# Tuning a nanobody against a bacterial 5'-deoxynucleotidase

A glutamate sits one residue from the end of the 5'-deoxynucleotidase of *Bittarella massiliensis*, on a loop at the edge of a largely helical site. That site is the target of a 113-residue nanobody.

Target sequence: MSGEVISPRQILDYLSLGEKLKCATRHCFTTSGRQESVAEHSFQLGLLCMLLWDSCPGVEMERVLQMCILHDMGEAFTGDIPTFLKTDGQRAVEDGAVDAMVDALPPALGARWRELYREMEQQCTPESRLYKGLDKIEALIQHNFSDISTWIPLEYQLNLHYADKECAPFPALTALRELVREETVAKIEAEKALDPGIVRPVYER

Starting nanobody: QVQLVESGGGLVQPGRSLRLSCAASGYDFSDDLAAWYRQAPGKQRELVASISYGGTAAYADSVKGRFTISRDNGKNTVYLQMNSLKPEDTAVYYCNVDYESYWGQGTQVTVSS

Predicted starting complex, target first:
Amino acid sequence: MSGEVISPRQILDYLSLGEKLKCATRHCFTTSGRQESVAEHSFQLGLLCMLLWDSCPGVEMERVLQMCILHDMGEAFTGDIPTFLKTDGQRAVEDGAVDAMVDALPPALGARWRELYREMEQQCTPESRLYKGLDKIEALIQHNFSDISTWIPLEYQLNLHYADKECAPFPALTALRELVREETVAKIEAEKALDPGIVRPVYER
Amino acid sequence: QVQLVESGGGLVQPGRSLRLSCAASGYDFSDDLAAWYRQAPGKQRELVASISYGGTAAYADSVKGRFTISRDNGKNTVYLQMNSLKPEDTAVYYCNVDYESYWGQGTQVTVSS
């Protein structure tokens, strides 16, 4: 009769995807030494978005916040589509799992989520471009928070240039990116000062 | 759409060489770090080599001196020259651009007699 409003059962099913994001770990580490979860990364994106609320003229920050919350829902799918998202005869391709998730929502809600995912994929709006910049710079900020002993060799080079392209269109984000870069350099140099014989990849400023 | 296509894998005897290529389309990676990862059966994916936009390379200890990563930004392609191959190099090799943003589908390298 009415598939127009999300049911309590559907809410619990979708929150179970959020639970999987709490269980999914990222490469980055917290200051306590444990691996950061995907859910924690998404929270930090939202917080960063809210701190920048008045710093991005012409950008609809409510839309960016929605992107930040939703962007990593695909990480809930670790090789299989959850049973409640399967369609008859469909085999989940990992790339299509997000489409299936959105298609199972009530029509009005699903249409809004589908448009957000399309926008994030296309990168043709200021909102989607800002979201991507936030996503990338947050990873660098988290690496700077972590103990440098958790870094892999790639990160000594990556952390100095990653996100530069995505931050460049937004003056406030560019200013933040430069401070993050300075702290990355300071972190690398502090390691060297404490252990002058340490061998690490050459970094490029 | 962004697409990374690896090629150059195969079955070779120990001590031989292979050259992997990764061609990108739909995305210009000239300003990005590129990398090769590998994953052996039952193991976690591991970094093999990375190359910065400026051409500075870094290598996993297990491949230093045997593998060389290079890039040709004009062809939007990154390479992995693998010399003196060992059975423990057997894995699916994945191309990666822009950290975790873009991944290829992988190419199998098998080193066996």

Numbering runs sequentially along each chain, with no antibody scheme. Every structure here is computed, and every gain, loss or tie is an estimate rather than a measurement.

The glutamate is the target's E204, which meets the binder's CDR2. CDR1 reaches the target's K165, and CDR3 lies against its K136 and Y162. Each variant is built on the baseline, the best design so far.

## Y27R/D31E/S52A/T56S

In the binder's CDR1, Y27 hydrogen-bonds to the target's K165 and D31 rests against it. In CDR2, S52 and T56 hydrogen-bond to E204. The binder bearing these substitutions is predicted to engage the target more tightly, and it becomes the baseline.

R27 forms a salt bridge with the target's E166, despite nearby positive charges, while E31 only grazes K165. A52 trades its hydrogen bond for packing, and S56 adds a backbone bond to E204. The new polar contacts may explain the gain, but no substitution can be credited alone.

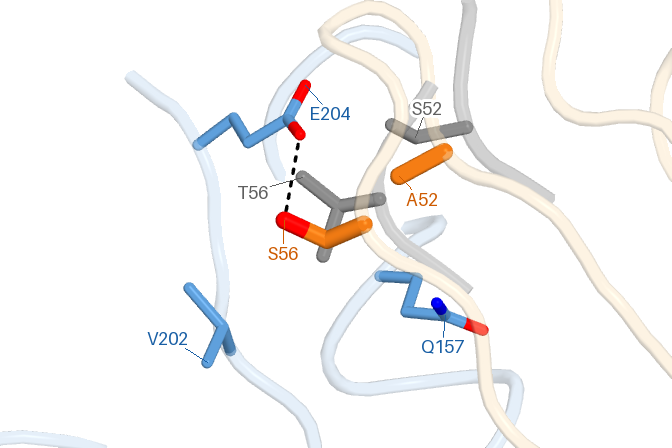
T56S and S52A beside the target's Q157, V202 and E204, with old side chains gray, new ones orange and target residues blue. Dashes in these pictures mark polar contacts in a single prediction; the text counts only contacts that most of the models share.

## S56N/S101H

The binder's S56 bonds to the target's Q157 and E204, while S101 in CDR3 brushes K136 and Y162. With S56N/S101H, the modelled grip is about the same, so the baseline stays.

N56 keeps those bonds and packs against V202 and E204. H101 leans on K136 and hydrogen-bonds to Y162. The extra contacts bring no clear benefit.

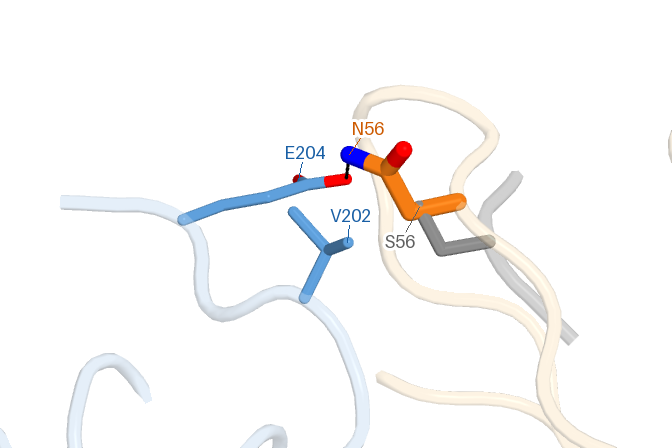
S56N with the target's V202 and E204.

## Y53G/E100D

Y53 in CDR2 lies against the target's H161, and E100 in CDR3 has no lasting partner. This variant is predicted to be a far tighter binder, and both substitutions carry forward.

The shorter D100 touches the target's T83 and hydrogen-bonds to Y162. G53 makes little contact, but the binder's S56 now packs against E204. Glycine may let CDR2 settle while aspartate places its carboxylate better, though their shares cannot be separated.

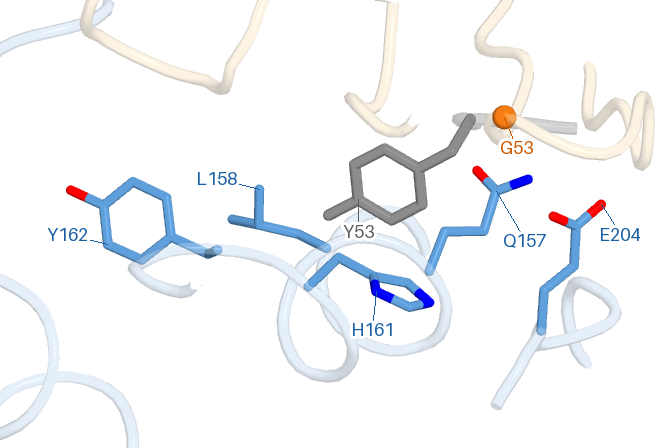
Y53G with the target's Q157, L158, H161, Y162 and E204.

## R27Y/L33I/G53S/Y99P

The binder's R27 rests on the target's K165, L33 on L154, Q157 and L158, and G53 skims E204. Y99 in CDR3 covers F84, L154, L158 and Y162. On this prediction, the substitutions would make binding much weaker, and they are dropped.

The model finds no reliable placement. Proline removes a broad aromatic surface and constrains the backbone, making it a plausible suspect among the four.

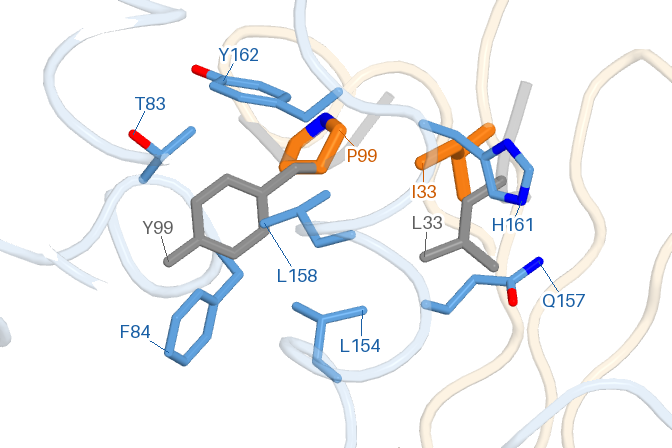
Y99P and L33I with the target's F84, L154, Q157, L158 and Y162.

## S50N/Y99I/D100S/S101D

S50 in CDR2 hydrogen-bonds to the target's Q157. In CDR3, Y99 covers the hydrophobic patch, D100 bonds to Y162, and S101 now bonds to K136. The computed verdict is strongly detrimental, so the baseline holds.

No dependable complex emerges. Rewriting three consecutive CDR3 residues probably disturbs both packing and hydrogen bonding.

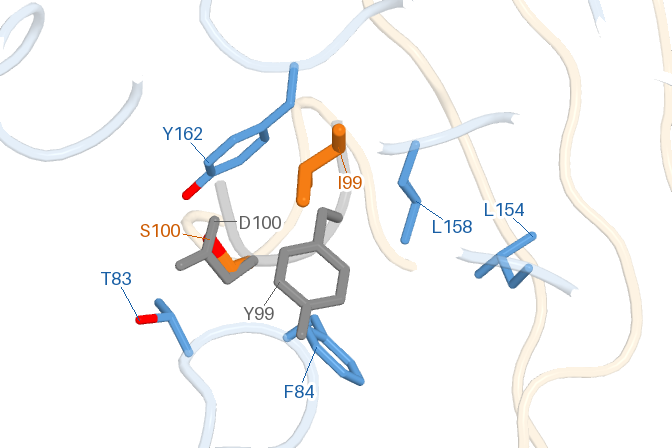
Y99I and D100S with the target's T83, F84, L154, L158 and Y162.

## E31D/S56I

The binder's E31 just reaches the target's H161, while S56 bonds to Q157 and E204 and packs against V202. The variant is predicted to engage the target far less tightly and is set aside.

The nanobody shifts, and D31 has no stable contact. I56 keeps the backbone bond to Q157 but lies against P201 and Y203, leaving E204. The binder's G55 also loses its backbone bond to E204, D28 its bond to K165, and D98 its packing on Y162. Isoleucine cannot hydrogen-bond through its side chain, which may start the slide.

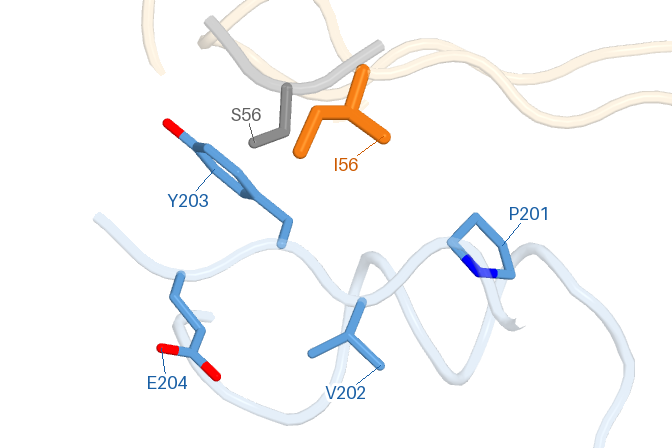
S56I with the target's P201, V202, Y203 and E204.

## D100I

The binder's D100 touches the target's T83 and hydrogen-bonds to Y162. With isoleucine there, the predicted grip is much worse, and aspartate stays.

The binding mode becomes uncertain. This lone substitution suggests that the position needs a polar group for Y162, or has no room for a branched hydrocarbon.

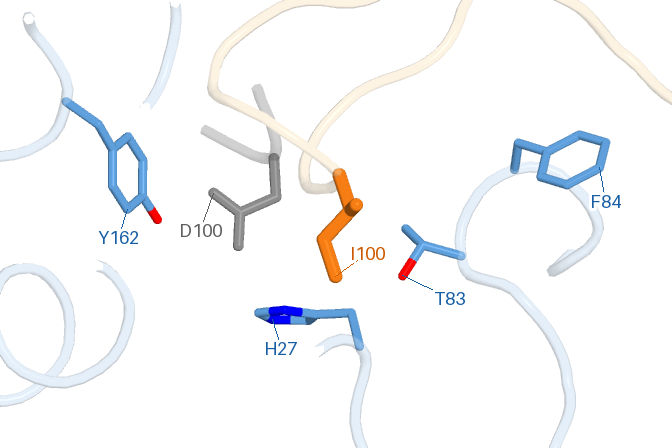
D100I with the target's H27, T83, F84 and Y162.

## L33P/G53L/A58P/S101F

The binder's L33 sits on the target's L154, Q157 and L158, G53 grazes E204, A58 in CDR2 touches P201, and S101 bonds to K136. The result is expected to be a far looser binder and is not kept.

The model cannot place it with confidence. Two prolines could distort the backbone, and two bulky side chains could crowd the interface.

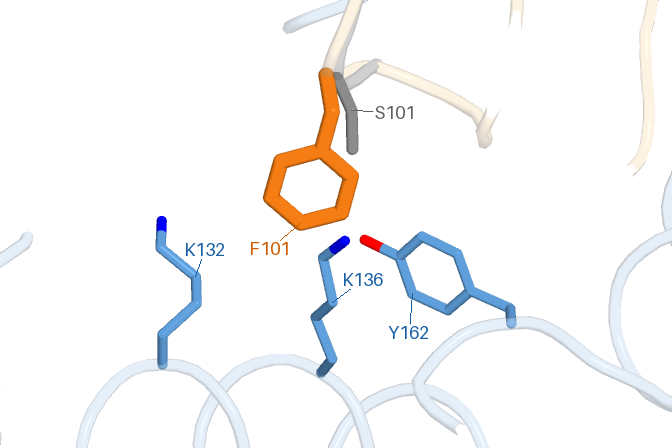
S101F, with the variant laid onto the earlier design's pose, beside the target's K132, K136 and Y162.

## A57M/Y99F

A57 in CDR2 hardly meets the target's Q157, whereas Y99 spans F84, L154, L158 and Y162. On this prediction, the pair would make binding weaker, so the baseline remains.

M57 is just as peripheral, and F99 keeps the leucines and Y162 but loses F84. New bonds from the binder's R45 and S56 to the target's backbone do not compensate. The tyrosine hydroxyl may help the side chain reach F84, although methionine could share the blame.

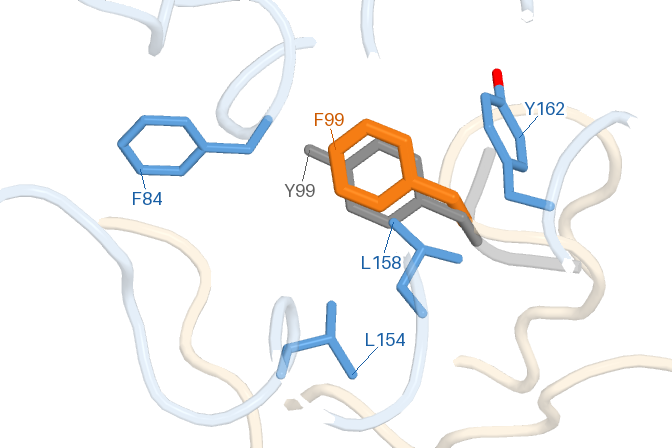
Y99F with the target's F84, L154, L158 and Y162.

## D32W/D98W

D32 in CDR1 forms a salt bridge with the target's K165. D98 in CDR3 forms another with K136 and lies against Y162. The predicted effect is severely detrimental, and neither tryptophan is kept.

No trustworthy pose remains. Both lysines lose a compact acidic partner to a large neutral ring, a likely cost in both charge and fit.

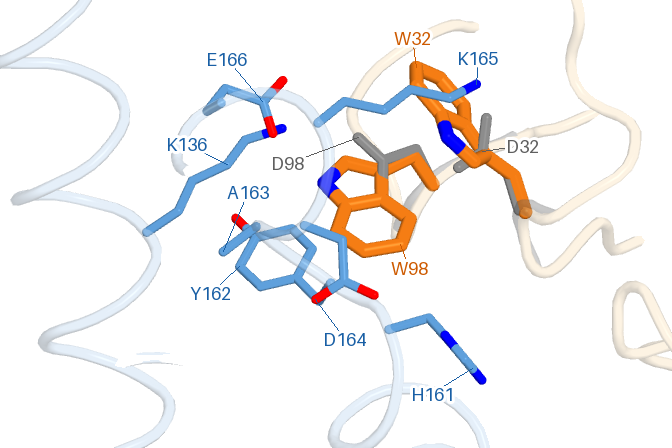
D98W and D32W, with the variant laid onto the earlier design's pose, near the target's K136, Y162, K165 and E166.

## A58L

The binder's A58 touches only the target's P201. The binder bearing leucine there is predicted to engage the target more tightly, and it becomes the baseline.

L58 reaches P153, L154 and Q157 as well as P201, apparently filling a mostly nonpolar gap between helix and loop. That seems to outweigh two framework changes: L47 loses contact with the target's L154, and R45 comes near its like-charged R91.

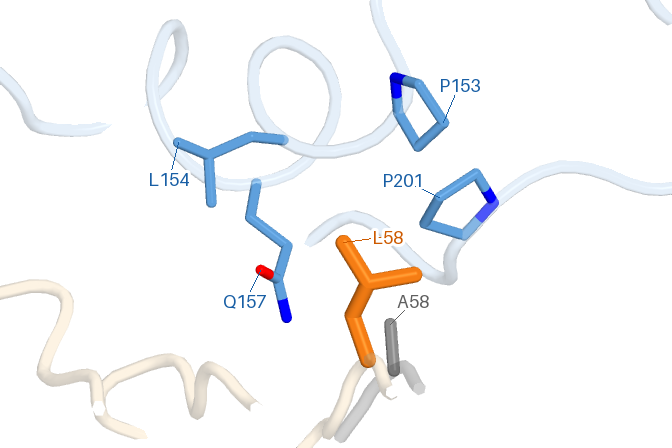
A58L with the target's P153, L154, Q157 and P201.

## G55Q/D100I

G55 in CDR2 bonds through its backbone to the target's E204, and D100 contacts T83 and Y162. With these substitutions, the modelled grip is far worse, and the baseline is unchanged.

There is no convincing placement. D100I did the same by itself on the previous baseline, so this says little about glutamine.

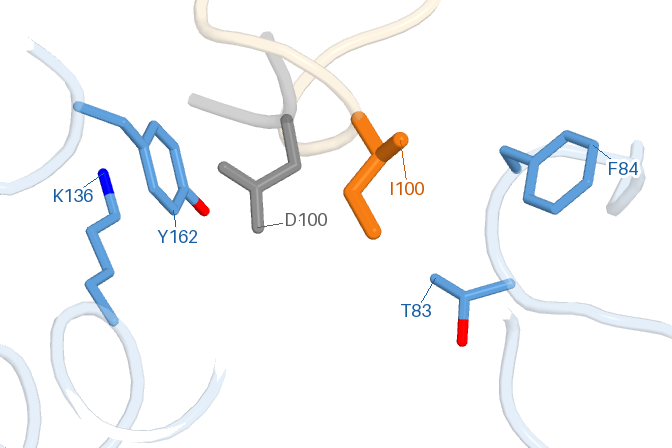
D100I with the target's T83, F84, K136 and Y162.

## D28E/G55K/S56L/Y99E

The backbone of D28 in CDR1 bonds to the target's K165, G55 and S56 hold E204, and Y99 covers the hydrophobic patch. This variant is computed to be a much looser binder and is discarded.

Its position on the target is unresolved. Leucine removes a hydroxyl from beside E204 and glutamate puts charge against nonpolar residues, either of which could be costly.

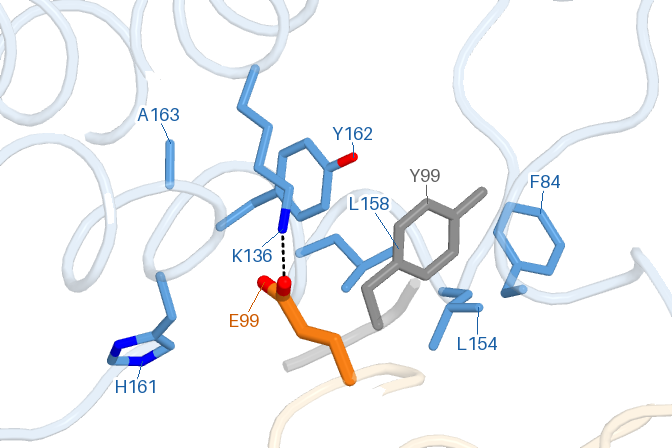
Y99E with the target's F84, L154, L158 and Y162.

## S50F/Y99L

The binder's S50 hydrogen-bonds to the target's Q157, and Y99 lies across F84, L154, L158 and Y162. On this prediction, binding would be far weaker, so both residues stay as they are.

The model settles on no credible complex. Leucine may cover too little of the patch, or phenylalanine may be too large beside Q157.

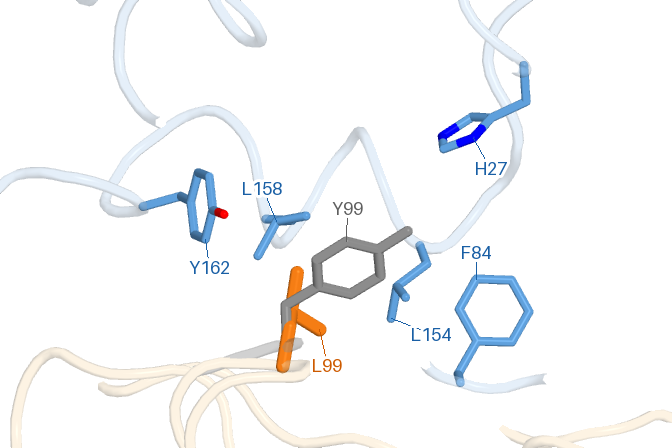
Y99L, with the variant laid onto the earlier design's pose, beside the target's F84, L154, L158 and Y162.

## D28K/D32S/G55L/S56D

The binder's D28 and D32 hold the target's K165, while G55 and S56 hold E204. The computed verdict is heavily detrimental, and the baseline stands.

The nanobody moves. K28 finds no steady partner, S32 only brushes H161, and R27 loses K165 and E166. L55 lands on Y156, Q157 and L160, and D56 keeps only its backbone bond to Q157. A new salt bridge from D100 to K136 is not enough. Placing like charges near K165 and E204 probably undermines both anchors.

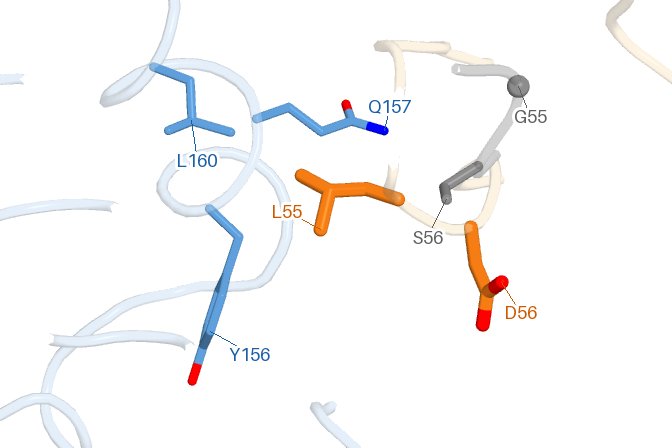
S56D and G55L, with the old binder laid onto the new pose, beside the target's Y156, Q157 and L160.

## S56T

The binder's S56 bonds to the target's Q157 and E204 and packs against V202 and E204. With threonine, the binder is predicted to engage the target much less tightly, so serine stays.

T56 retains only the backbone bond to Q157. The binder's A52, G54 and G55 all lose E204, with A52 moving to Y203. Threonine did bond to E204 in the starting design, so its extra methyl seems to be a problem for the remodelled loop in particular.

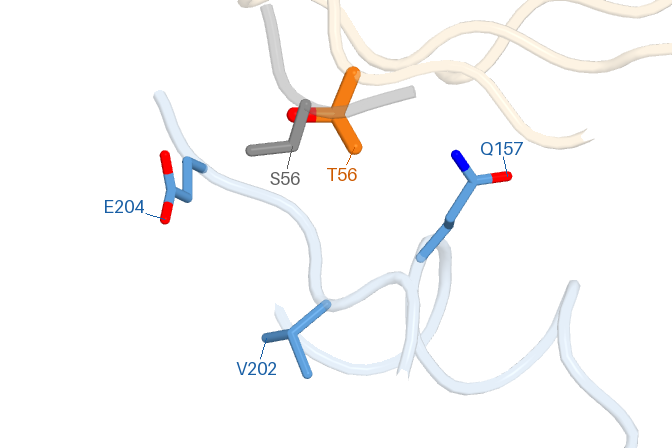
S56T with the target's Q157, V202 and E204.

## D98Y

The binder's D98 pairs with the target's K136 and rests on Y162, close to the like-charged E166. With tyrosine, the expected grip is far worse, and the substitution is rejected.

The model gives no firm pose. As with tryptophan here, losing the salt bridge and adding bulk probably cost more than removing charge near E166 could save.

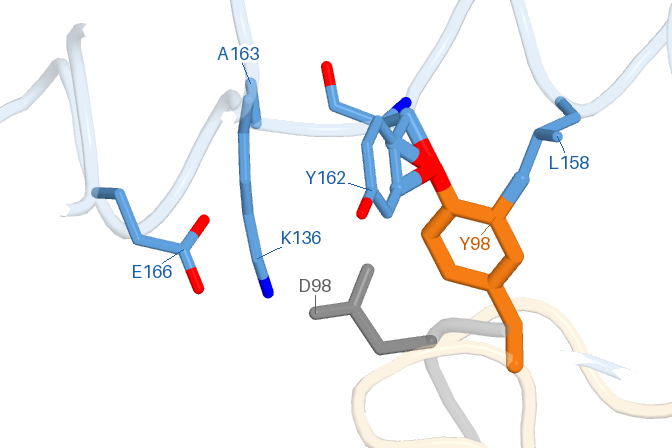
D98Y with the target's K136, L158, Y162, A163 and E166.

## What this target wants

The best design carries Y27R/D31E/S52A/Y53G/T56S/A58L/E100D. It is predicted to bind far better than the start, with a confidently modelled interface.

Final nanobody: QVQLVESGGGLVQPGRSLRLSCAASGRDFSEDLAAWYRQAPGKQRELVASIAGGGSALYADSVKGRFTISRDNGKNTVYLQMNSLKPEDTAVYYCNVDYDSYWGQGTQVTVSS

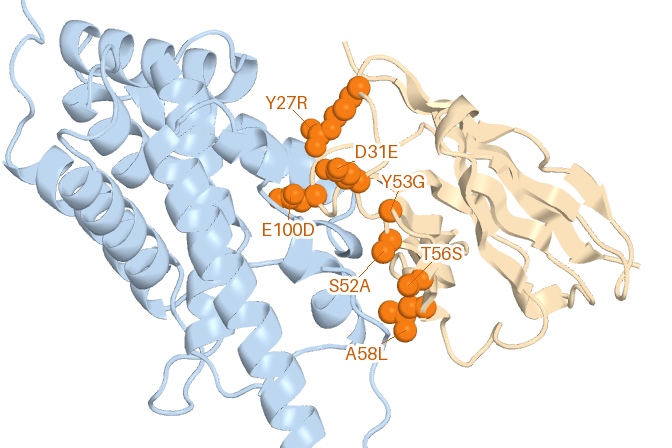
The whole final complex, with the target pale blue, the binder pale orange and side chains that differ from the start as orange spheres.

Around the target's E204, the predictions favor a compact CDR2, with A52, glycines at 53 to 55, and an unbranched or remotely branched polar residue at 56: serine, or asparagine in the one pairing tried. On the nonpolar surface around the target's L154 and L158, they favor the binder's L33, L58 and Y99, with S50 bonding to Q157 alongside. Every replacement of Y99 fared worse, though none was tested alone.

They also favor matched polar partners: the binder's D32 for the target's K165, D98 and S101 for K136, D100 for Y162, and R27 for E166. The clearest things to avoid are threonine at 56 in the remodelled loop, isoleucine at 100 and an aromatic ring at 98. Extra hydrophobic bulk looks useful where it fills a gap, as at 58, and costly where it displaces one of these polar anchors.